# Nanobody design review: translation initiation factor 2 subunit beta

The target was translation initiation factor 2 subunit beta: MEYDDMLDRAMEETPEIDGTSERFEVPDPDIRQEGNVTVYENFQSTCSRLGREDDHVMKFLQNDLGTSGHIDESGRVRLTGEFDATRIEASIDEYVDEFVLCSECGLPDTQLEREQGALLLRCEACGARSATSE

Starting nanobody, numbered sequentially along its chain: EVQLVESGGGVVQPGGSLRLSCAASGFTERTLGMYWYRQAAGIERELIASILDSGGTYYVDSVKGRFTISRDNSENTMYLQMNSLRAEDTGLYYCARYVSLGGRLFNVAIYWGQGTLVTVSS

Structure prediction before any mutation:
Amino acid sequence: MEYDDMLDRAMEETPEIDGTSERFEVPDPDIRQEGNVTVYENFQSTCSRLGREDDHVMKFLQNDLGTSGHIDESGRVRLTGEFDATRIEASIDEYVDEFVLCSECGLPDTQLEREQGALLLRCEACGARSATSE
Amino acid sequence: EVQLVESGGGVVQPGGSLRLSCAASGFTERTLGMYWYRQAAGIERELIASILDSGGTYYVDSVKGRFTISRDNSENTMYLQMNSLRAEDTGLYYCARYVSLGGRLFNVAIYWGQGTLVTVSS
């Protein structure tokens, strides 16, 4: 197929786009207080939206918040201490900045890759590889 | 109403130059980055250049040294200067703007223009 023919067909077959947006959203934290325990109700779906392992996100939360916790069988995180949704949101945002967003092109199309003990961020959009804090 | 409108596409011979423009209107959210993508027939849209809010620029290797992204902050217009064009640069060129929707880093949107066609052929 020649370039001109391929391009004409792509133009004709492309859905009409009227300047619309695509949203990249991670759910706002659904936080419940149970005494001195903070329950992160939608933790598992948040990790899915990030494309990241539950354990990795959980370890970051513990470190950033200065607390301990565990992931229960329902995929909720239970953290010792009282943390409101704003604080949890800030912690997740720091995780995204460190482990999800490409530092070269700014896009979130990335994966984590372990090489020789270092955790690297590989961008699927631009091919960049960058170091993380781990 | 948010809009991105590309212009400047056309037919050019190999080795030629084109300058694409992307006019933005209606944006009130904080811009995180501005982007040029291209799409050849039957192929997924690929990122080719970006300029971040910080001013940092990125180019994919296949266009580095030949393409230059820039912007005019006062008119909210982004440009792609394309020099030394090759047949493989043929495609539909889209501008995109990535914005914060407020509150959270993850509450973001990418807005797309309609595209402008670039054909490099002899």

All structures were modelled, and all effects on binding were predicted from those models rather than measured.

## The binder's CDR3 loop

With Y98F in the binder's CDR3, the modelled complex seemed more loosely bound than with the starting design, which remained the incumbent. The change removed a hydroxyl, but neither version had a reliable placement on the target to explain the loss.

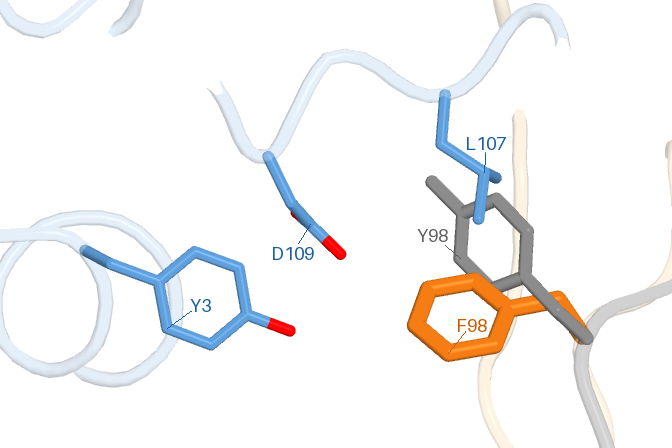
Y98F near target Y3, L107 and D109, with the old binder laid onto the new pose (old side chain gray, new orange, target residues blue). Throughout, dashed lines are the polar contacts of just the one model drawn; the text counts only contacts that most of the models share.

N107Y was predicted to hold the target more weakly and was dropped. It replaced a small CDR3 amide with a bulky ring, and the binding geometry stayed uncertain.

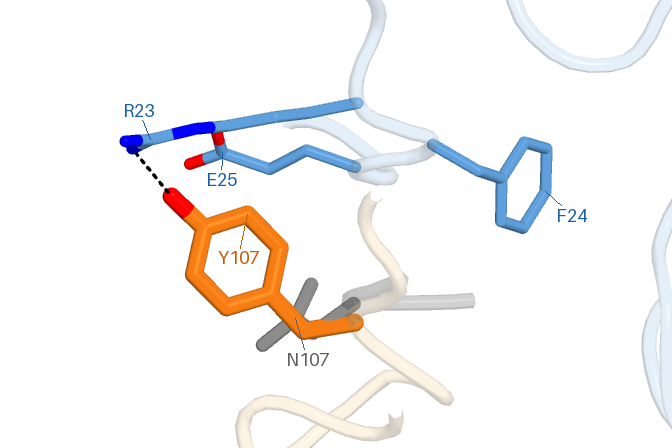
N107Y near target R23, F24 and E25, with the old binder laid onto the new pose.

For L105R with I110D, the model indicated impaired binding. Two hydrophobic CDR3 side chains became charged at once, and without a dependable structure neither could be singled out.

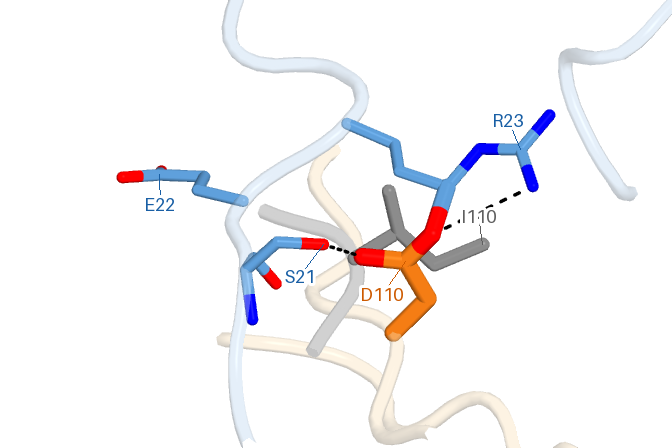
I110D near target S21, E22 and R23.

The mutant combining R104G and I110L was expected to bind about as tightly as the incumbent and was not kept. Removing a charge and reshaping an aliphatic side chain left CDR3's contacts unresolved.

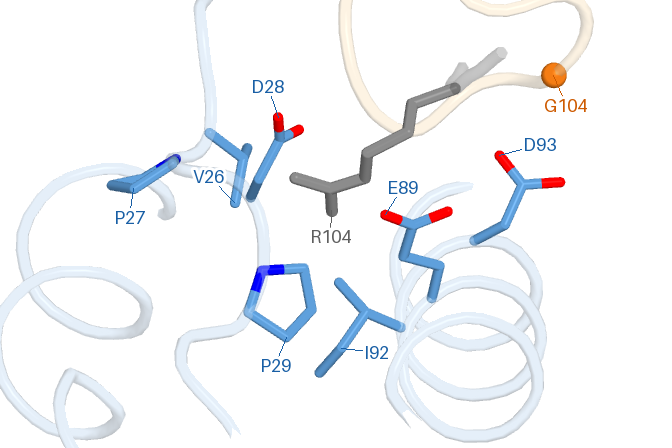
R104G near target D28, E89 and D93.

With F106L, the predicted complex seemed more tightly bound, and this mutant became the incumbent. The binder now had a credible placement: its L106 lay against target F24, V26 and V96 and made a backbone hydrogen bond with V26. Leucine may have fitted this hydrophobic patch between strand and helix better than the larger ring.

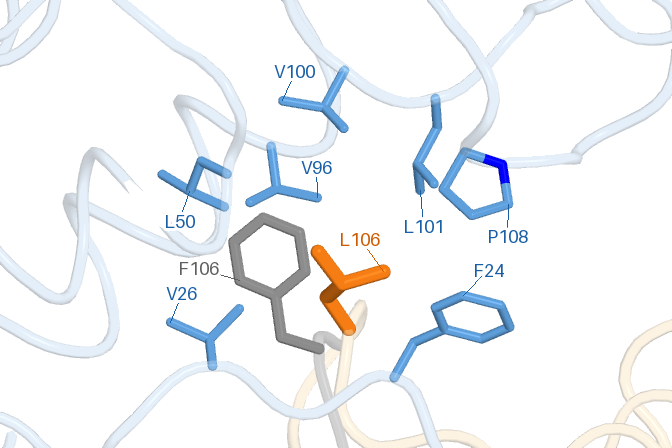
F106L near target F24, V26 and V96.

## CDR2 and the target's cysteine loops

Y58H in CDR2 was predicted to hold the target more tightly and was carried forward. The tyrosine had touched target C126 and hydrogen-bonded to its backbone. Histidine gave up that bond but rested against both target E104 and C126, suggesting that contact with both loops was useful.

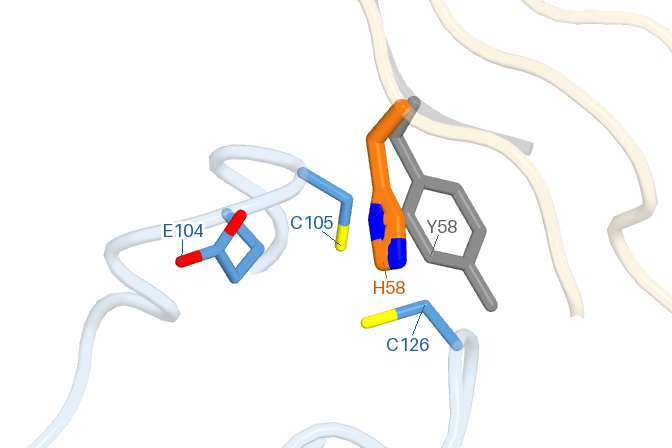
Y58H near target E104, C105 and C126.

## CDR3 along the target's strand and helix

For R104S with V108L, the model indicated greatly improved binding, and both changes were kept. Binder R104 had formed salt bridges with target D28 and D93, whereas serine only grazed E89 and D93. Binder L108 preserved valine's backbone bond and packing with target F24 while also reaching target L101.

The binder shifted as well. Its L105 gained a backbone hydrogen bond to target D93, its L106 traded target F24 and P108 for E89 and I92, and its W112 lost a backbone bond with target T20. Better seating on the helix may have outweighed the lost salt bridges, but neither change was tested alone.

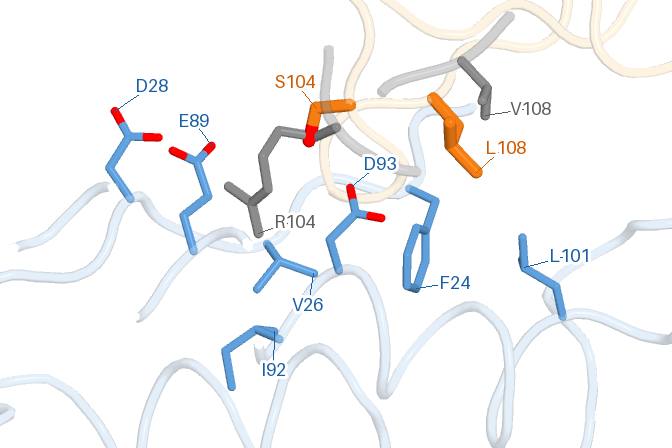
R104S and V108L near target F24, D28, E89, D93 and L101.

The L105R mutant was expected to bind far less tightly than the incumbent. Leucine had covered target D93, V96, D97 and L101. Arginine kept L101 and gained a salt bridge to target D97 and a bond to the C102 backbone, but the binder moved. Despite some new contacts elsewhere, its Y35 lost a bond to target C105, and its L47 left C105 and C126. Charge pairing apparently could not replace leucine's fit.

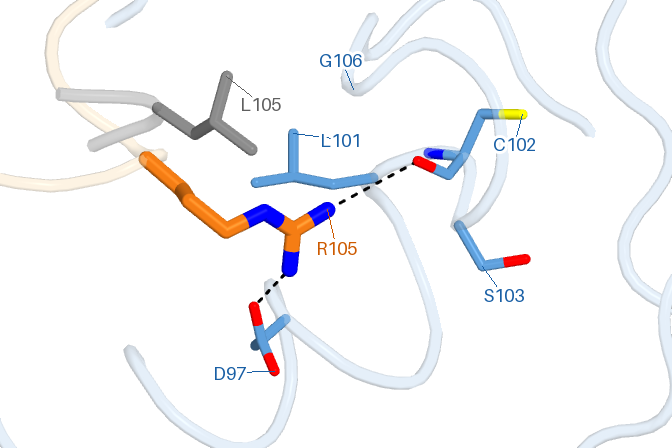
L105R near target D97, L101 and C102, with the old binder laid onto the new pose.

With L108M, the modelled complex seemed just as tightly bound, so leucine stayed. Methionine reproduced the backbone bond with target F24 and the packing against F24 and L101, consistent with a site that accepted either hydrophobic chain.

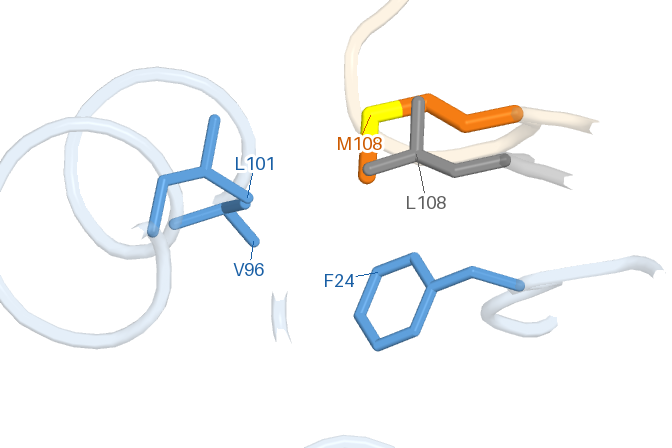
L108M near target F24, V96 and L101.

L105D with I110V was predicted to hold the target far more weakly. Binder D105 lost leucine's helix contacts and placed a negative charge beside target D97. Binder V110 still touched target E22, but its backbone bond moved from E22 to S21. Repulsion was a plausible cause, although the pairing left each change's share unknown.

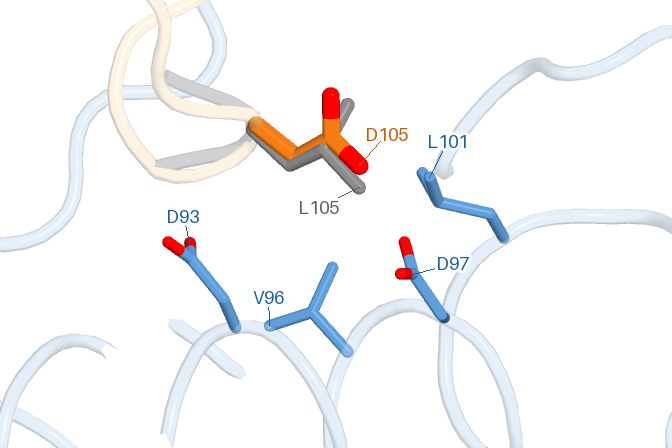
L105D near target D93, V96, D97 and L101.

For N107S, the model indicated essentially unaltered binding, and asparagine was retained. A hydrogen bond to target R23 gave way to one with E25, perhaps an even trade on this charged strand. Binder L101 also lost contact with target R23, and binder L106 with target V96, at no evident cost.

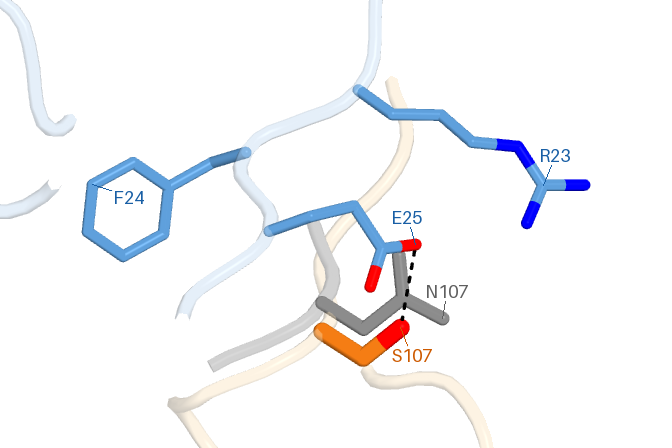
N107S near target R23, F24 and E25.

## The cysteine loops and the strand edge

The Y35E mutant in CDR1 was expected to bind far less tightly than the incumbent. Tyrosine had lain against target C105 and L107 and hydrogen-bonded to the C105 backbone. With glutamate, the binder could no longer be placed reliably. A shorter, charged side chain probably supplied neither the ring's surface nor its hydroxyl donor.

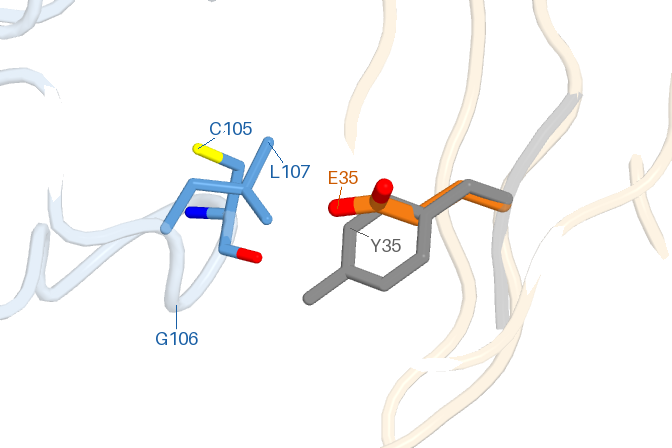
Y35E near target C105, G106 and L107, with the mutant laid onto the earlier pose.

With I110L in CDR3, the predicted complex seemed more tightly bound, giving a new incumbent. Leucine kept isoleucine's packing and backbone bond with target E22 and added a backbone bond with S21, while binder L52 gained contact with target E104. Moving the side-chain branch away from the backbone may have eased strand pairing here, though the change had shown no benefit alongside R104G in the starting design.

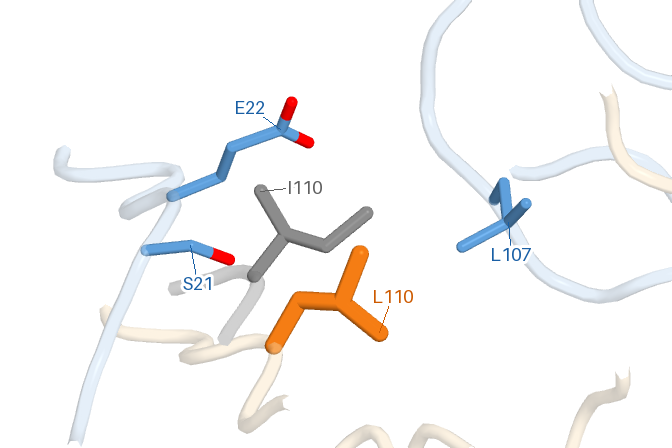
I110L near target S21, E22 and L107.

S50G in CDR2 was predicted to hold the target more weakly. Serine had touched target C105, whereas glycine made no lasting contact. Binder L52, L108 and W112 also lost touch with target E104, L101 and I17, respectively, so the small side chain may have helped seat the wider interface.

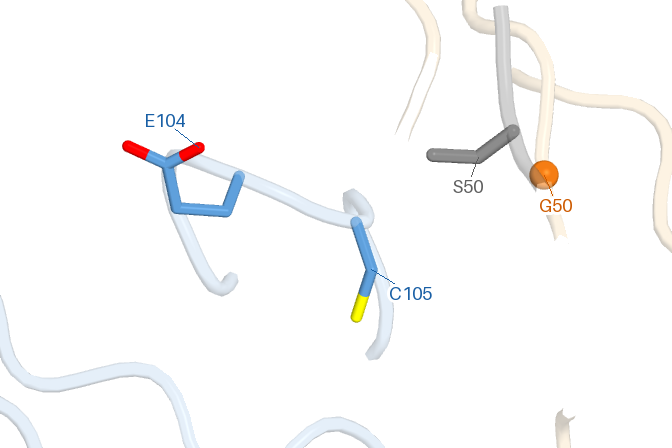
S50G near target E104 and C105.

For H58K, the model indicated about the same binding, and histidine stayed. Lysine met the same target residues, E104 and C126, suggesting that spanning them mattered more than having a ring.

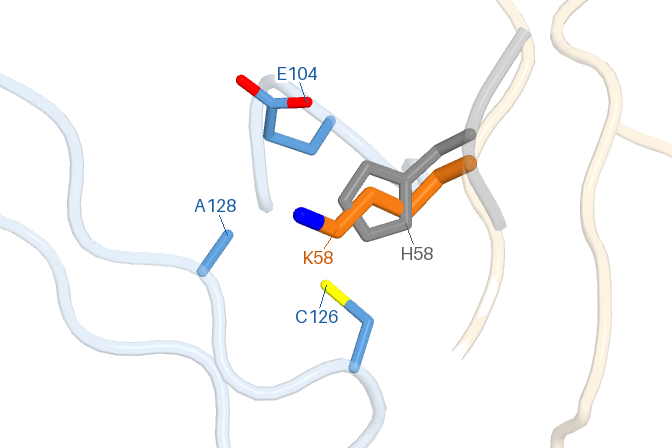
H58K near target E104, C126 and A128.

## The helix face and surrounding contacts

The L106N mutant was expected to bind less tightly than the incumbent. Asparagine kept the packing and backbone bond with target V26 and hydrogen-bonded to E89, but lost leucine's packing along the helix, including I92, D93 and V96. Taken with the earlier phenylalanine, this pointed to a preference for a medium-sized aliphatic side chain.

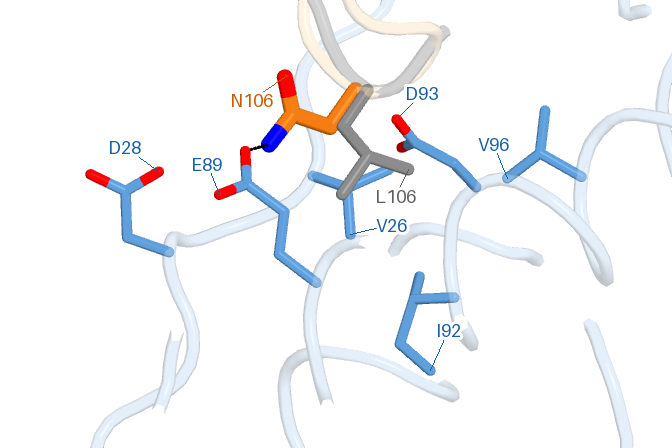
L106N near target V26, E89, I92, D93 and V96.

With S50Q and Y111F together, the modelled complex seemed far more loosely bound. Binder Q50 still touched target C105, while the ring at binder position 111 moved from target T20 to S21. Binder Y98 gained target G106, but binder L47, H58 and W112 lost target C105, E104 and I17, respectively. Crowding by glutamine or loss of the tyrosine hydroxyl could have contributed, and the two were not separated.

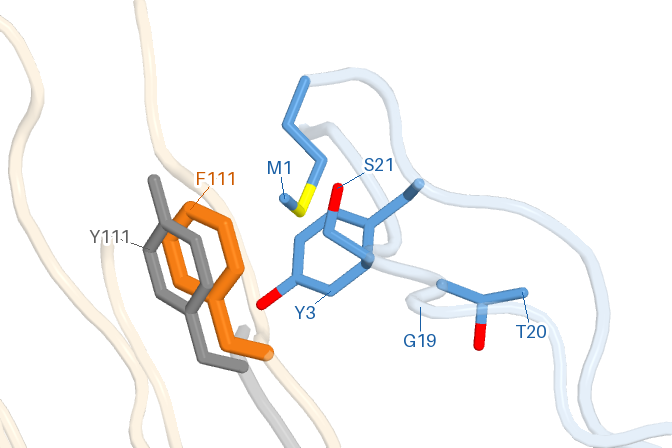
Y111F near target G19, T20 and S21.

L105H was predicted to hold the target far more weakly. Histidine hydrogen-bonded to target D28, E89 and D93 but abandoned leucine's contacts with V96, D97 and L101. The binder shifted, and its L106 came away from target E89 and I92. As with arginine, new polar bonds seemed a poor substitute for hydrophobic packing.

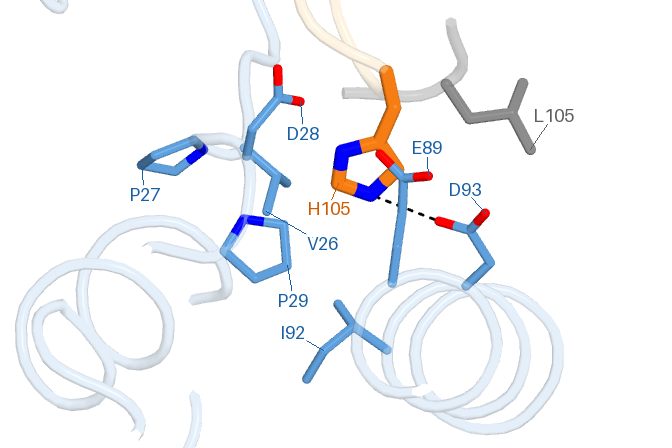
L105H near target D28, E89 and D93, with the old binder laid onto the new pose.

## The whole interface

The best design carried Y58H, R104S, F106L, V108L and I110L. Its interface was modelled with confidence, and it was predicted to bind far more tightly than the starting nanobody.

Final sequence: EVQLVESGGGVVQPGGSLRLSCAASGFTERTLGMYWYRQAAGIERELIASILDSGGTHYVDSVKGRFTISRDNSENTMYLQMNSLRAEDTGLYYCARYVSLGGSLLNLALYWGQGTLVTVSS

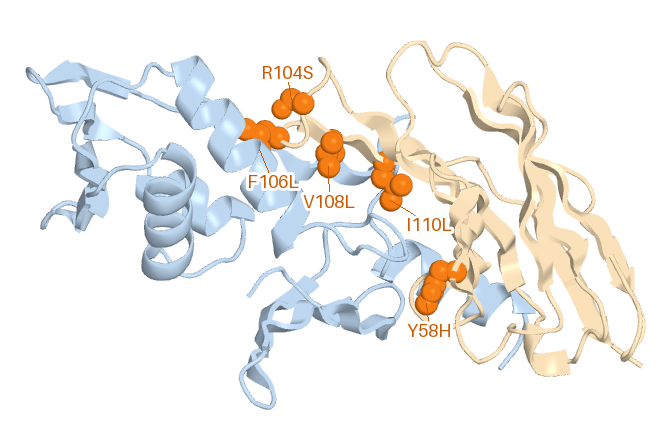
The final complex, with the target pale blue, the binder pale orange and the side chains that differ from the start as orange spheres.

The predictions favored a CDR3 that paired its backbone with target S21, E22, F24 and V26 through leucines at binder positions 110, 108 and 106, while binder L105 and L106 covered the helix. Methionine served equally at 108, as did serine at 107. Serine at 104 was supported only in combination with L108.

At the loops bearing target C105 and C126, the predictions favored binder Y35, a small serine at 50, and histidine or lysine at 58. Binder L47, L52 and Y98 added packing there, while R45, Y111 and W112 met the target's I17 to S21 stretch.

The changes to avoid, on these predictions, were charged or polar residues at binder position 105, phenylalanine or asparagine at 106, glutamate at 35, glycine at 50, and S50Q combined with Y111F. Although the target's helix was acidic, the models preferred leucine against it to the polar replacements tried.